The starting design is a 92-residue minibinder that lays its second and third helices across the strands and neighbouring loops of a HicB family protein from Desulfosarcina.

Target sequence: MKYRAVVKKKEGWWIGWLIDLPGVNAQERTKSELLESLRIGAQEMLATEIDFEPEACMTTINVPDPEWASIQ

Starting design: MSEEVKKLIKEVNEKVQKMFDDLKKEVKEKGPELLDYVELVQKRHKRNFAIQIAKIVKRGEPDLEQAVKIQIQVTLESIETFINIILAEISQ

Co-folded model of the target and the binder:
Amino acid sequence: MKYRAVVKKKEGWWIGWLIDLPGVNAQERTKSELLESLRIGAQEMLATEIDFEPEACMTTINVPDPEWASIQ
Amino acid sequence: MSEEVKKLIKEVNEKVQKMFDDLKKEVKEKGPELLDYVELVQKRHKRNFAIQIAKIVKRGEPDLEQAVKIQIQVTLESIETFINIILAEISQ
Repeated sequence: MKYRAVVKKKEGWWIGWLIDLPGVNAQERTKSELLESLRIGAQEMLATEIDFEPEACMTTINVPDPEWASIQ
Repeated sequence: MSEEVKKLIKEVNEKVQKMFDDLKKEVKEKGPELLDYVELVQKRHKRNFAIQIAKIVKRGEPDLEQAVKIQIQVTLESIETFINIILAEISQ
């Protein structure tokens, strides 16, 4: 799955956030490190959200990949 | 200096809470089906900010205050982006 990111350079830092997974952002010294941190942040955020509140339910559905995604 | 950084963090946490409180007022009125999602995103931002600040502190950045100010800017800009998207969605 691909997430869209905004990335910028500011005052010696590369900064950015995921548009398609709001709440994930990072700052790093290089663009490569920033993209890595955003990927890790997304993985951790999705992995932990089910248990964040006892009374809140978070659910996911599986959406079959479109035909172009099965070219692998 | 740690006192100044702690003050910045407290001020931004209060600002972020107000930004989400204001958004939730609009969402409750105009698009209440999005309220749970907005609350989820608020929790995400709180967790991420704490994680990023802890990372900056652990790394021992030579200019801690500057690094924290940058993280504050990233946090606020990403929240503003989200708020603008939600406001556009509920105004259609």

All structures and outcomes here are computed predictions, untested by experiment. Target residues are labelled as such; all others are the binder's. Helix 2 runs along target residues Pro22 to Glu28, while helix 3 covers target Trp13, Ile15 and Trp17. Each trial edits the running best, initially the starting design, and is compared with it. Edits carry forward only where stated.

Trial 1 combines Arg44Phe, Arg47Lys and Glu77Asp, giving a far poorer predicted binder. Previously, Arg44 hydrogen-bonds to the backbone of target Pro22 and pairs with target Glu49, while Glu77 pairs with target Lys8. Phenylalanine cannot supply arginine's polar bonds, a possible cause, but the variant has no reliable placement to inspect.

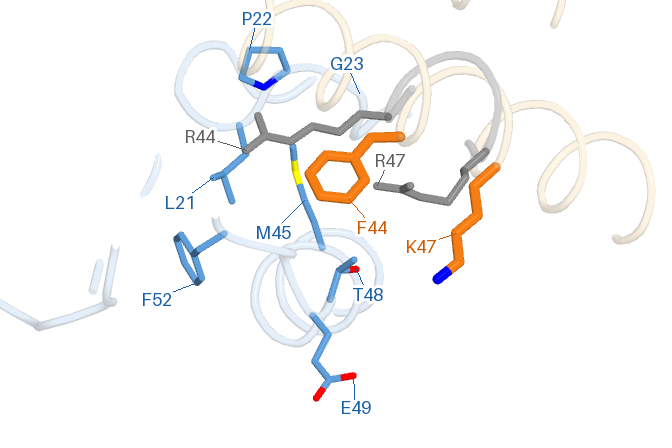
Arg44Phe and Arg47Lys near target Pro22, Met45 and Glu49, with old side chains gray, new ones orange and target residues blue. Each close-up shows one of several predicted models, with close polar atoms joined by dashes; the text follows the consensus of the predictions, so the two can differ.

Trial 2, Leu40Ile with Val74Lys, brings a large predicted loss. Leu40 originally touches target Glu49 and Met58, and Val74 rests on target Ile15 and Asn25. Burying a charge at position 74 is probably costly, though the new complex is too uncertain to show this.

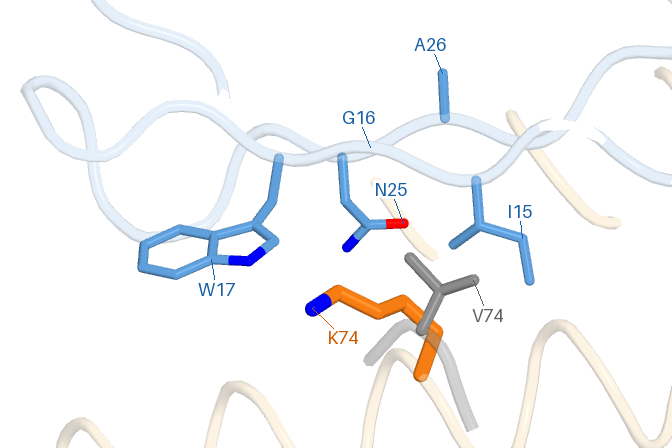
Val74Lys beside target Ile15, Trp17 and Asn25.

With Asn48Leu, Arg59Asp and Thr75His in trial 3, the modelled interface deteriorates sharply. No dependable arrangement emerges. Leucine cannot reproduce Asn48's hydrogen bonds to target Asn25, and aspartate may repel Arg59's former partner, target Glu28. Histidine also adds bulk where Thr75 only grazes target Asn25.

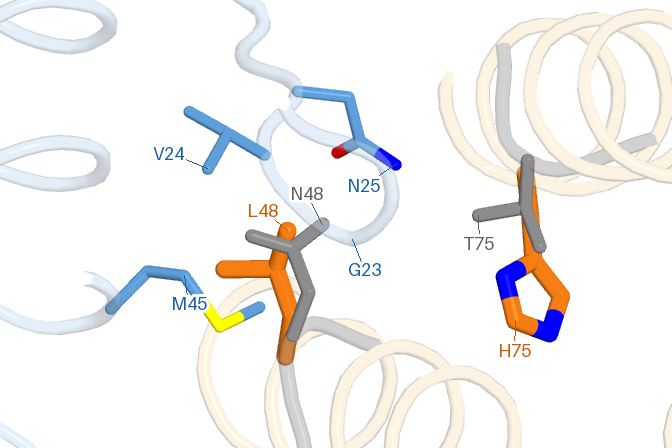
Asn48Leu and Thr75His around target Gly23, Val24 and Asn25.

Trial 4 makes Lys43Trp, Glu61Tyr and Glu77Gln, for a predicted loss. Position 43 has no lasting contact either way. Tyr61 stays on target Trp13 but lacks the salt bridge to target Arg29, and Gln77 turns the bridge to target Lys8 into a hydrogen bond. Asn48 also loses its bond to the backbone of target Asn25, so the cost may be spread out.

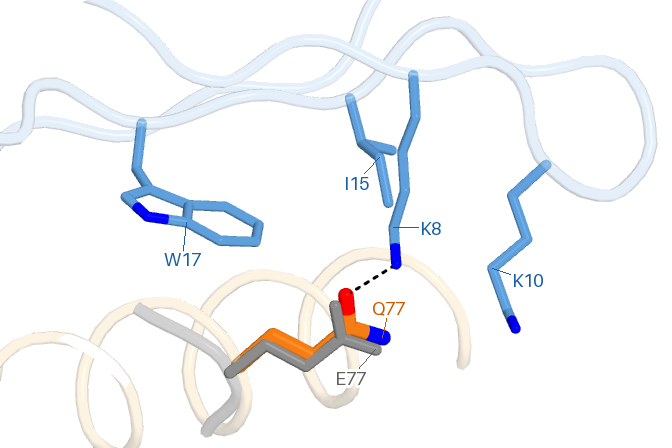
Glu77Gln near target Lys8 and Trp17.

Ile70Leu and Phe82Val make trial 5 a much poorer predicted binder. Leu70 exchanges target Glu11 for target Ile15, and the smaller Val82 still meets target Pro22. Arg44 loses its bond to that proline's backbone, suggesting that changes in hydrophobic shape can disturb polar contacts elsewhere.

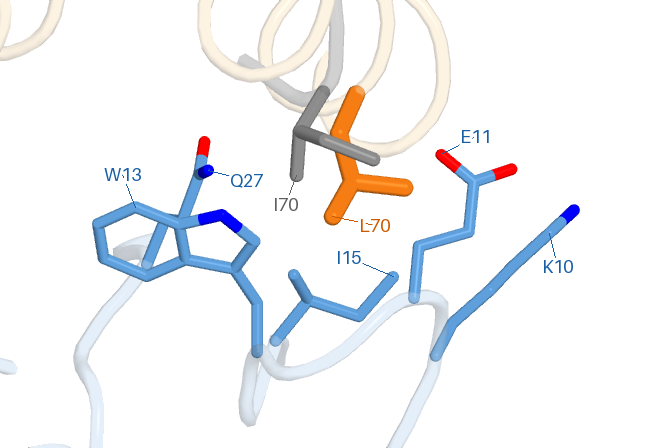
Ile70Leu among target Lys10, Glu11, Trp13, Ile15 and Gln27.

Trial 6 introduces Ile56Leu and Ile79Leu, and the modelled interface improves. Ile56 only brushes target Gln27, whereas Leu56 lies against both target Trp13 and Gln27. Leucine branches farther from the backbone, which may suit this surface. Position 79 makes no lasting target contact, though an indirect contribution remains possible. Both edits carry forward.

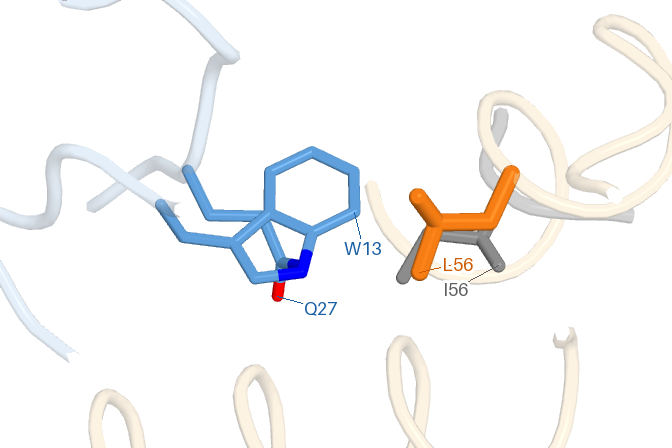
Ile56Leu beside target Trp13 and Gln27.

Trial 7 pairs Arg59Lys with Gln71His, at a large predicted loss. Lys59 preserves the salt bridge to target Glu28. His71 bonds to target Gln27 but drops glutamine's hydrogen bond to target Asn25, whose backbone also loses its bond from Gln52. Disruption of this polar network is a likely explanation.

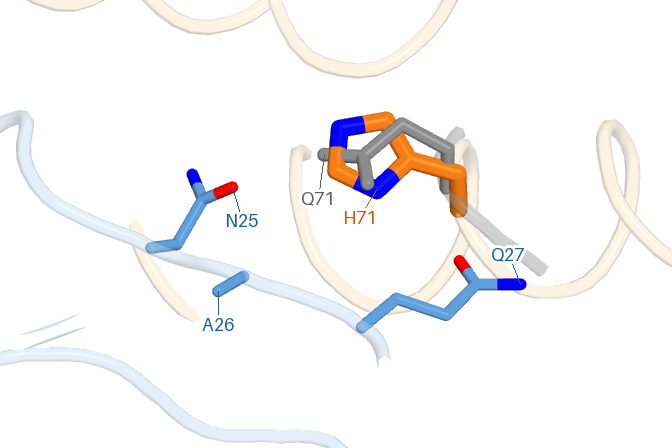
Gln71His next to target Asn25, Ala26 and Gln27.

Under Lys55Pro and Gln66Phe in trial 8, the modelled interface deteriorates greatly. Target Glu28 loses its salt bridges from both Lys55 and Arg59, and proline may distort helix 2. Phe66 touches target Glu11 but cannot replace glutamine's hydrogen bonds to that residue's backbone and to target Trp13.

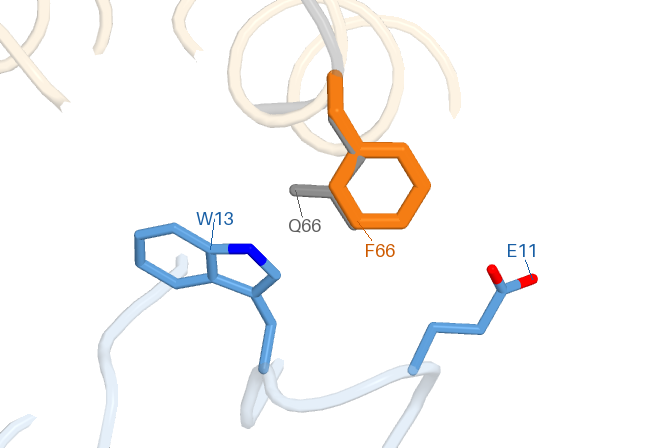
Gln66Phe near target Glu11 and Trp13.

Trial 9, carrying Gln52Met and Ala67Leu, is a far poorer predicted binder. Met52 remains against target Ala26 but gives up the hydrogen bond to the backbone of target Asn25. Leu67 keeps alanine's contacts, yet its bulk may displace neighbours: Leu56 leaves target Gln27, and Glu61 leaves target Trp13.

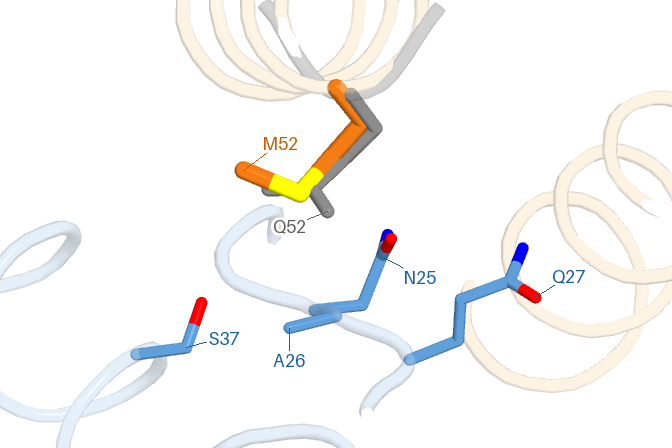
Gln52Met alongside target Asn25, Ala26 and Gln27.

Trial 10 applies Arg47Met and Glu77Ile, with little predicted change. Met47 still contacts target Met45 and Thr48, without the hydrogen bond to the latter. Ile77 stays on target Trp17, without the salt bridge to target Lys8. Both polar links appear dispensable in this combination.

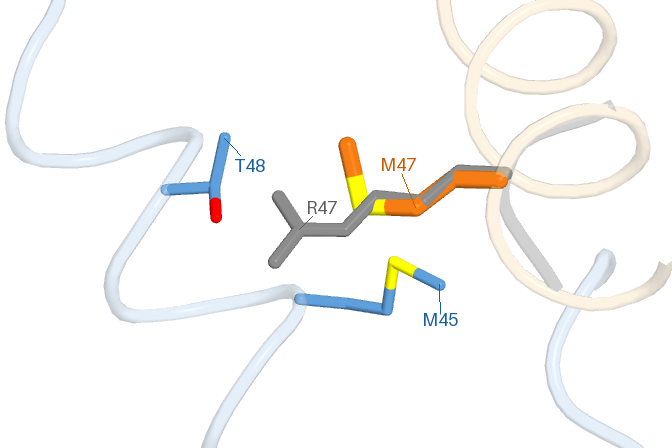
Arg47Met beside target Met45 and Thr48.

Arg44Ser, Lys55Arg and Leu56Thr produce a large predicted loss in trial 11. The binder cannot be placed with confidence. Serine is probably too short to span target Pro22, Met45 and Glu49 as Arg44 does, and threonine offers target Trp13 less nonpolar surface than leucine. Arg55 retains the charge, but its own effect is unknown.

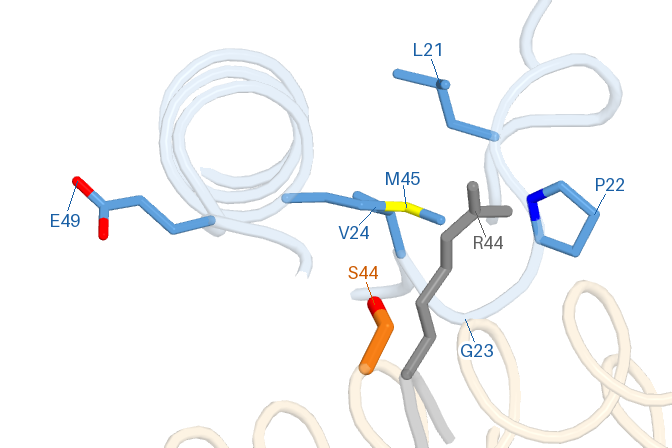
Arg44Ser near target Leu21, Pro22, Met45 and Glu49.

In trial 12, Lys55Leu, Leu56His and Val74Leu yield a much poorer predicted binder. Leu55 loses the salt bridge to target Glu28, while His56 keeps leucine's partners. Leu74 spreads onto target Gly16, Trp17 and Ala26, and Gln52 switches its bond from the backbone of target Asn25 to that of target Gln27. The added contact may reflect crowding.

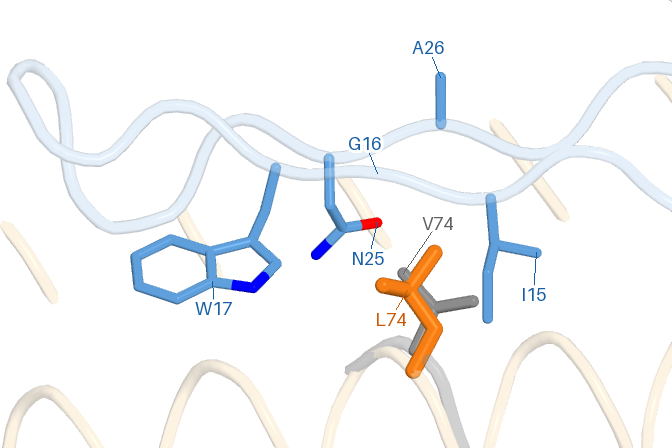
Val74Leu among target Ile15, Gly16, Trp17, Asn25 and Ala26.

Trial 13 makes Leu56Met, Gln73Leu and Glu77Phe, and the modelled interface deteriorates markedly. Met56 keeps target Gln27 but loses target Trp13, and Leu73 still touches target Lys10. Phe77 stays on target Trp17 without the bridge to target Lys8. Trial 10 tolerates losing that bridge, so reduced packing at 56 or bulk at 77 is more suspect.

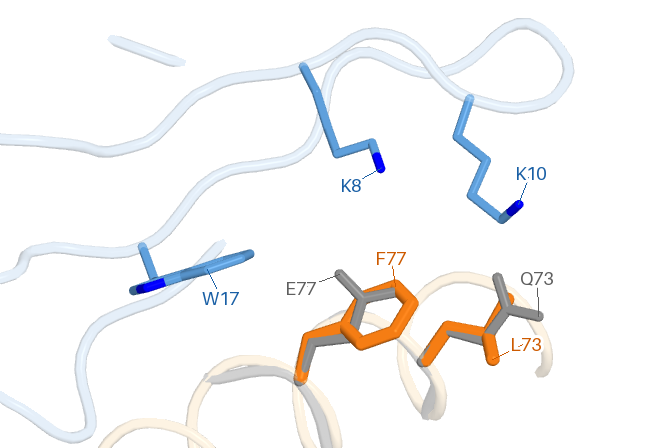
Glu77Phe and Gln73Leu near target Lys8, Lys10 and Trp17.

Trial 14, Gln66His with Gln73Thr, brings a predicted gain. Gln66 hydrogen-bonds to target Trp13 and the backbone of target Glu11; His66 instead rests against that glutamate and bonds to it. A ring that can donate a hydrogen bond, unlike Phe66, may suit this loop. Thr73 keeps the contact with target Lys10 and could also contribute. Both edits join the running best.

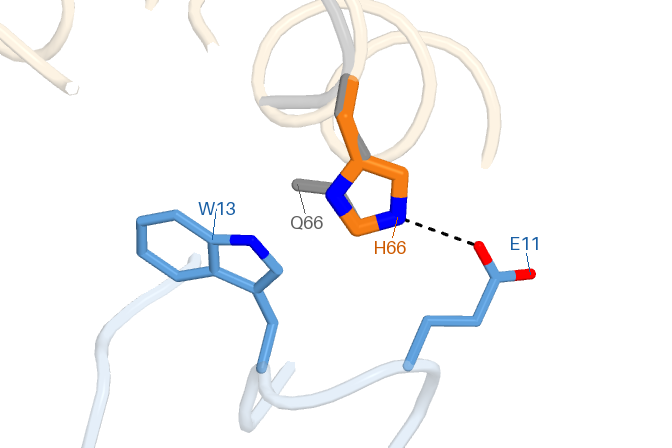
Gln66His beside target Glu11 and Trp13.

Lys15Thr and Asp21Asn leave predicted binding about level in trial 15. Both sit in helix 1 and make no lasting target contact before or after, which fits the outcome.

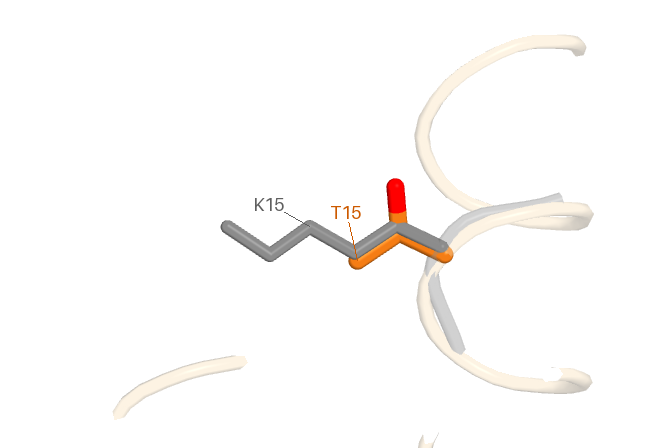
Lys15Thr, with no target residue near enough to draw.

Trial 16 combines Val16Ile, Ile51Lys and Gln92Asn, giving a comparable predicted binder. Positions 16 and 92 stay out of the interface, while Lys51 creates a salt bridge to target Glu44. Exposed charge pairs compete with water, which may explain why it adds little.

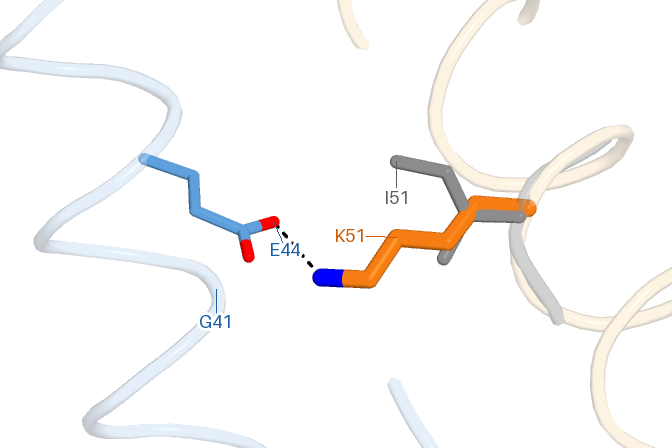
Ile51Lys near target Gly41 and Glu44.

With Asn13Leu, Asp36Ala and Arg47Tyr in trial 17, the modelled interface improves. Arg47 touches target Met45 and Thr48, whereas Tyr47 contacts only the methionine, often a good partner for aromatic rings. Positions 13 and 36 have no lasting target contact, but leucine and alanine may stabilize their helices. The contacts alone do not explain the gain. All three edits carry forward.

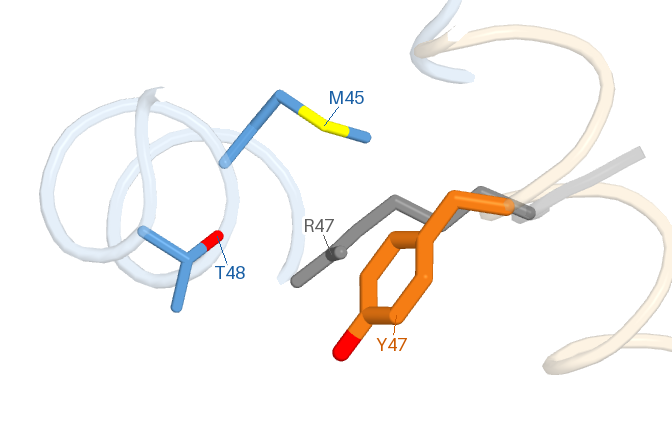
Arg47Tyr beside target Met45 and Thr48.

The overall best is the trial 17 design, a far better predicted binder than the start, with a confidently modelled interface. It carries Asn13Leu, Asp36Ala, Arg47Tyr, Ile56Leu, Gln66His, Gln73Thr and Ile79Leu.

Final design: MSEEVKKLIKEVLEKVQKMFDDLKKEVKEKGPELLAYVELVQKRHKYNFAIQIAKLVKRGEPDLEHAVKIQITVTLESLETFINIILAEISQ

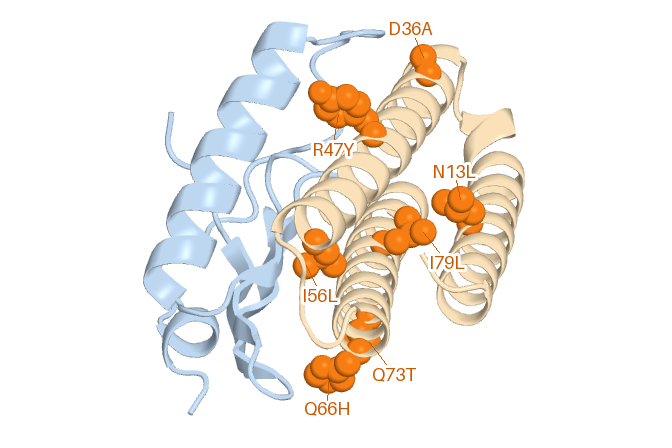
The whole final complex, with the target pale blue, the binder pale orange and side chains that differ from the start as orange spheres.

Because every trial bundles edits, preferences at single positions are inferences. The predictions favor a polar centre, with the amides of Asn48, Gln52 and Gln71 bonding to the backbone and side chain of target Asn25. Around it they favor closely fitted nonpolar side chains: Leu56, a small Ala67 and Ile70 at target Trp13, Val74 at target Ile15, and Phe82 at target Pro22. Long positive side chains complete the interface, with Arg44 reaching target Glu49, and Lys55 and Arg59 meeting target Glu28. The favored rim has His66 at target Glu11 and Tyr47 on target Met45.

The predictions disfavor replacing the central amides, adding charge or bulk at 74, enlarging 67, removing Arg44, and putting proline into helix 2. Even swaps between similar hydrophobic residues call for care, and an extra contact need not bring a predicted gain.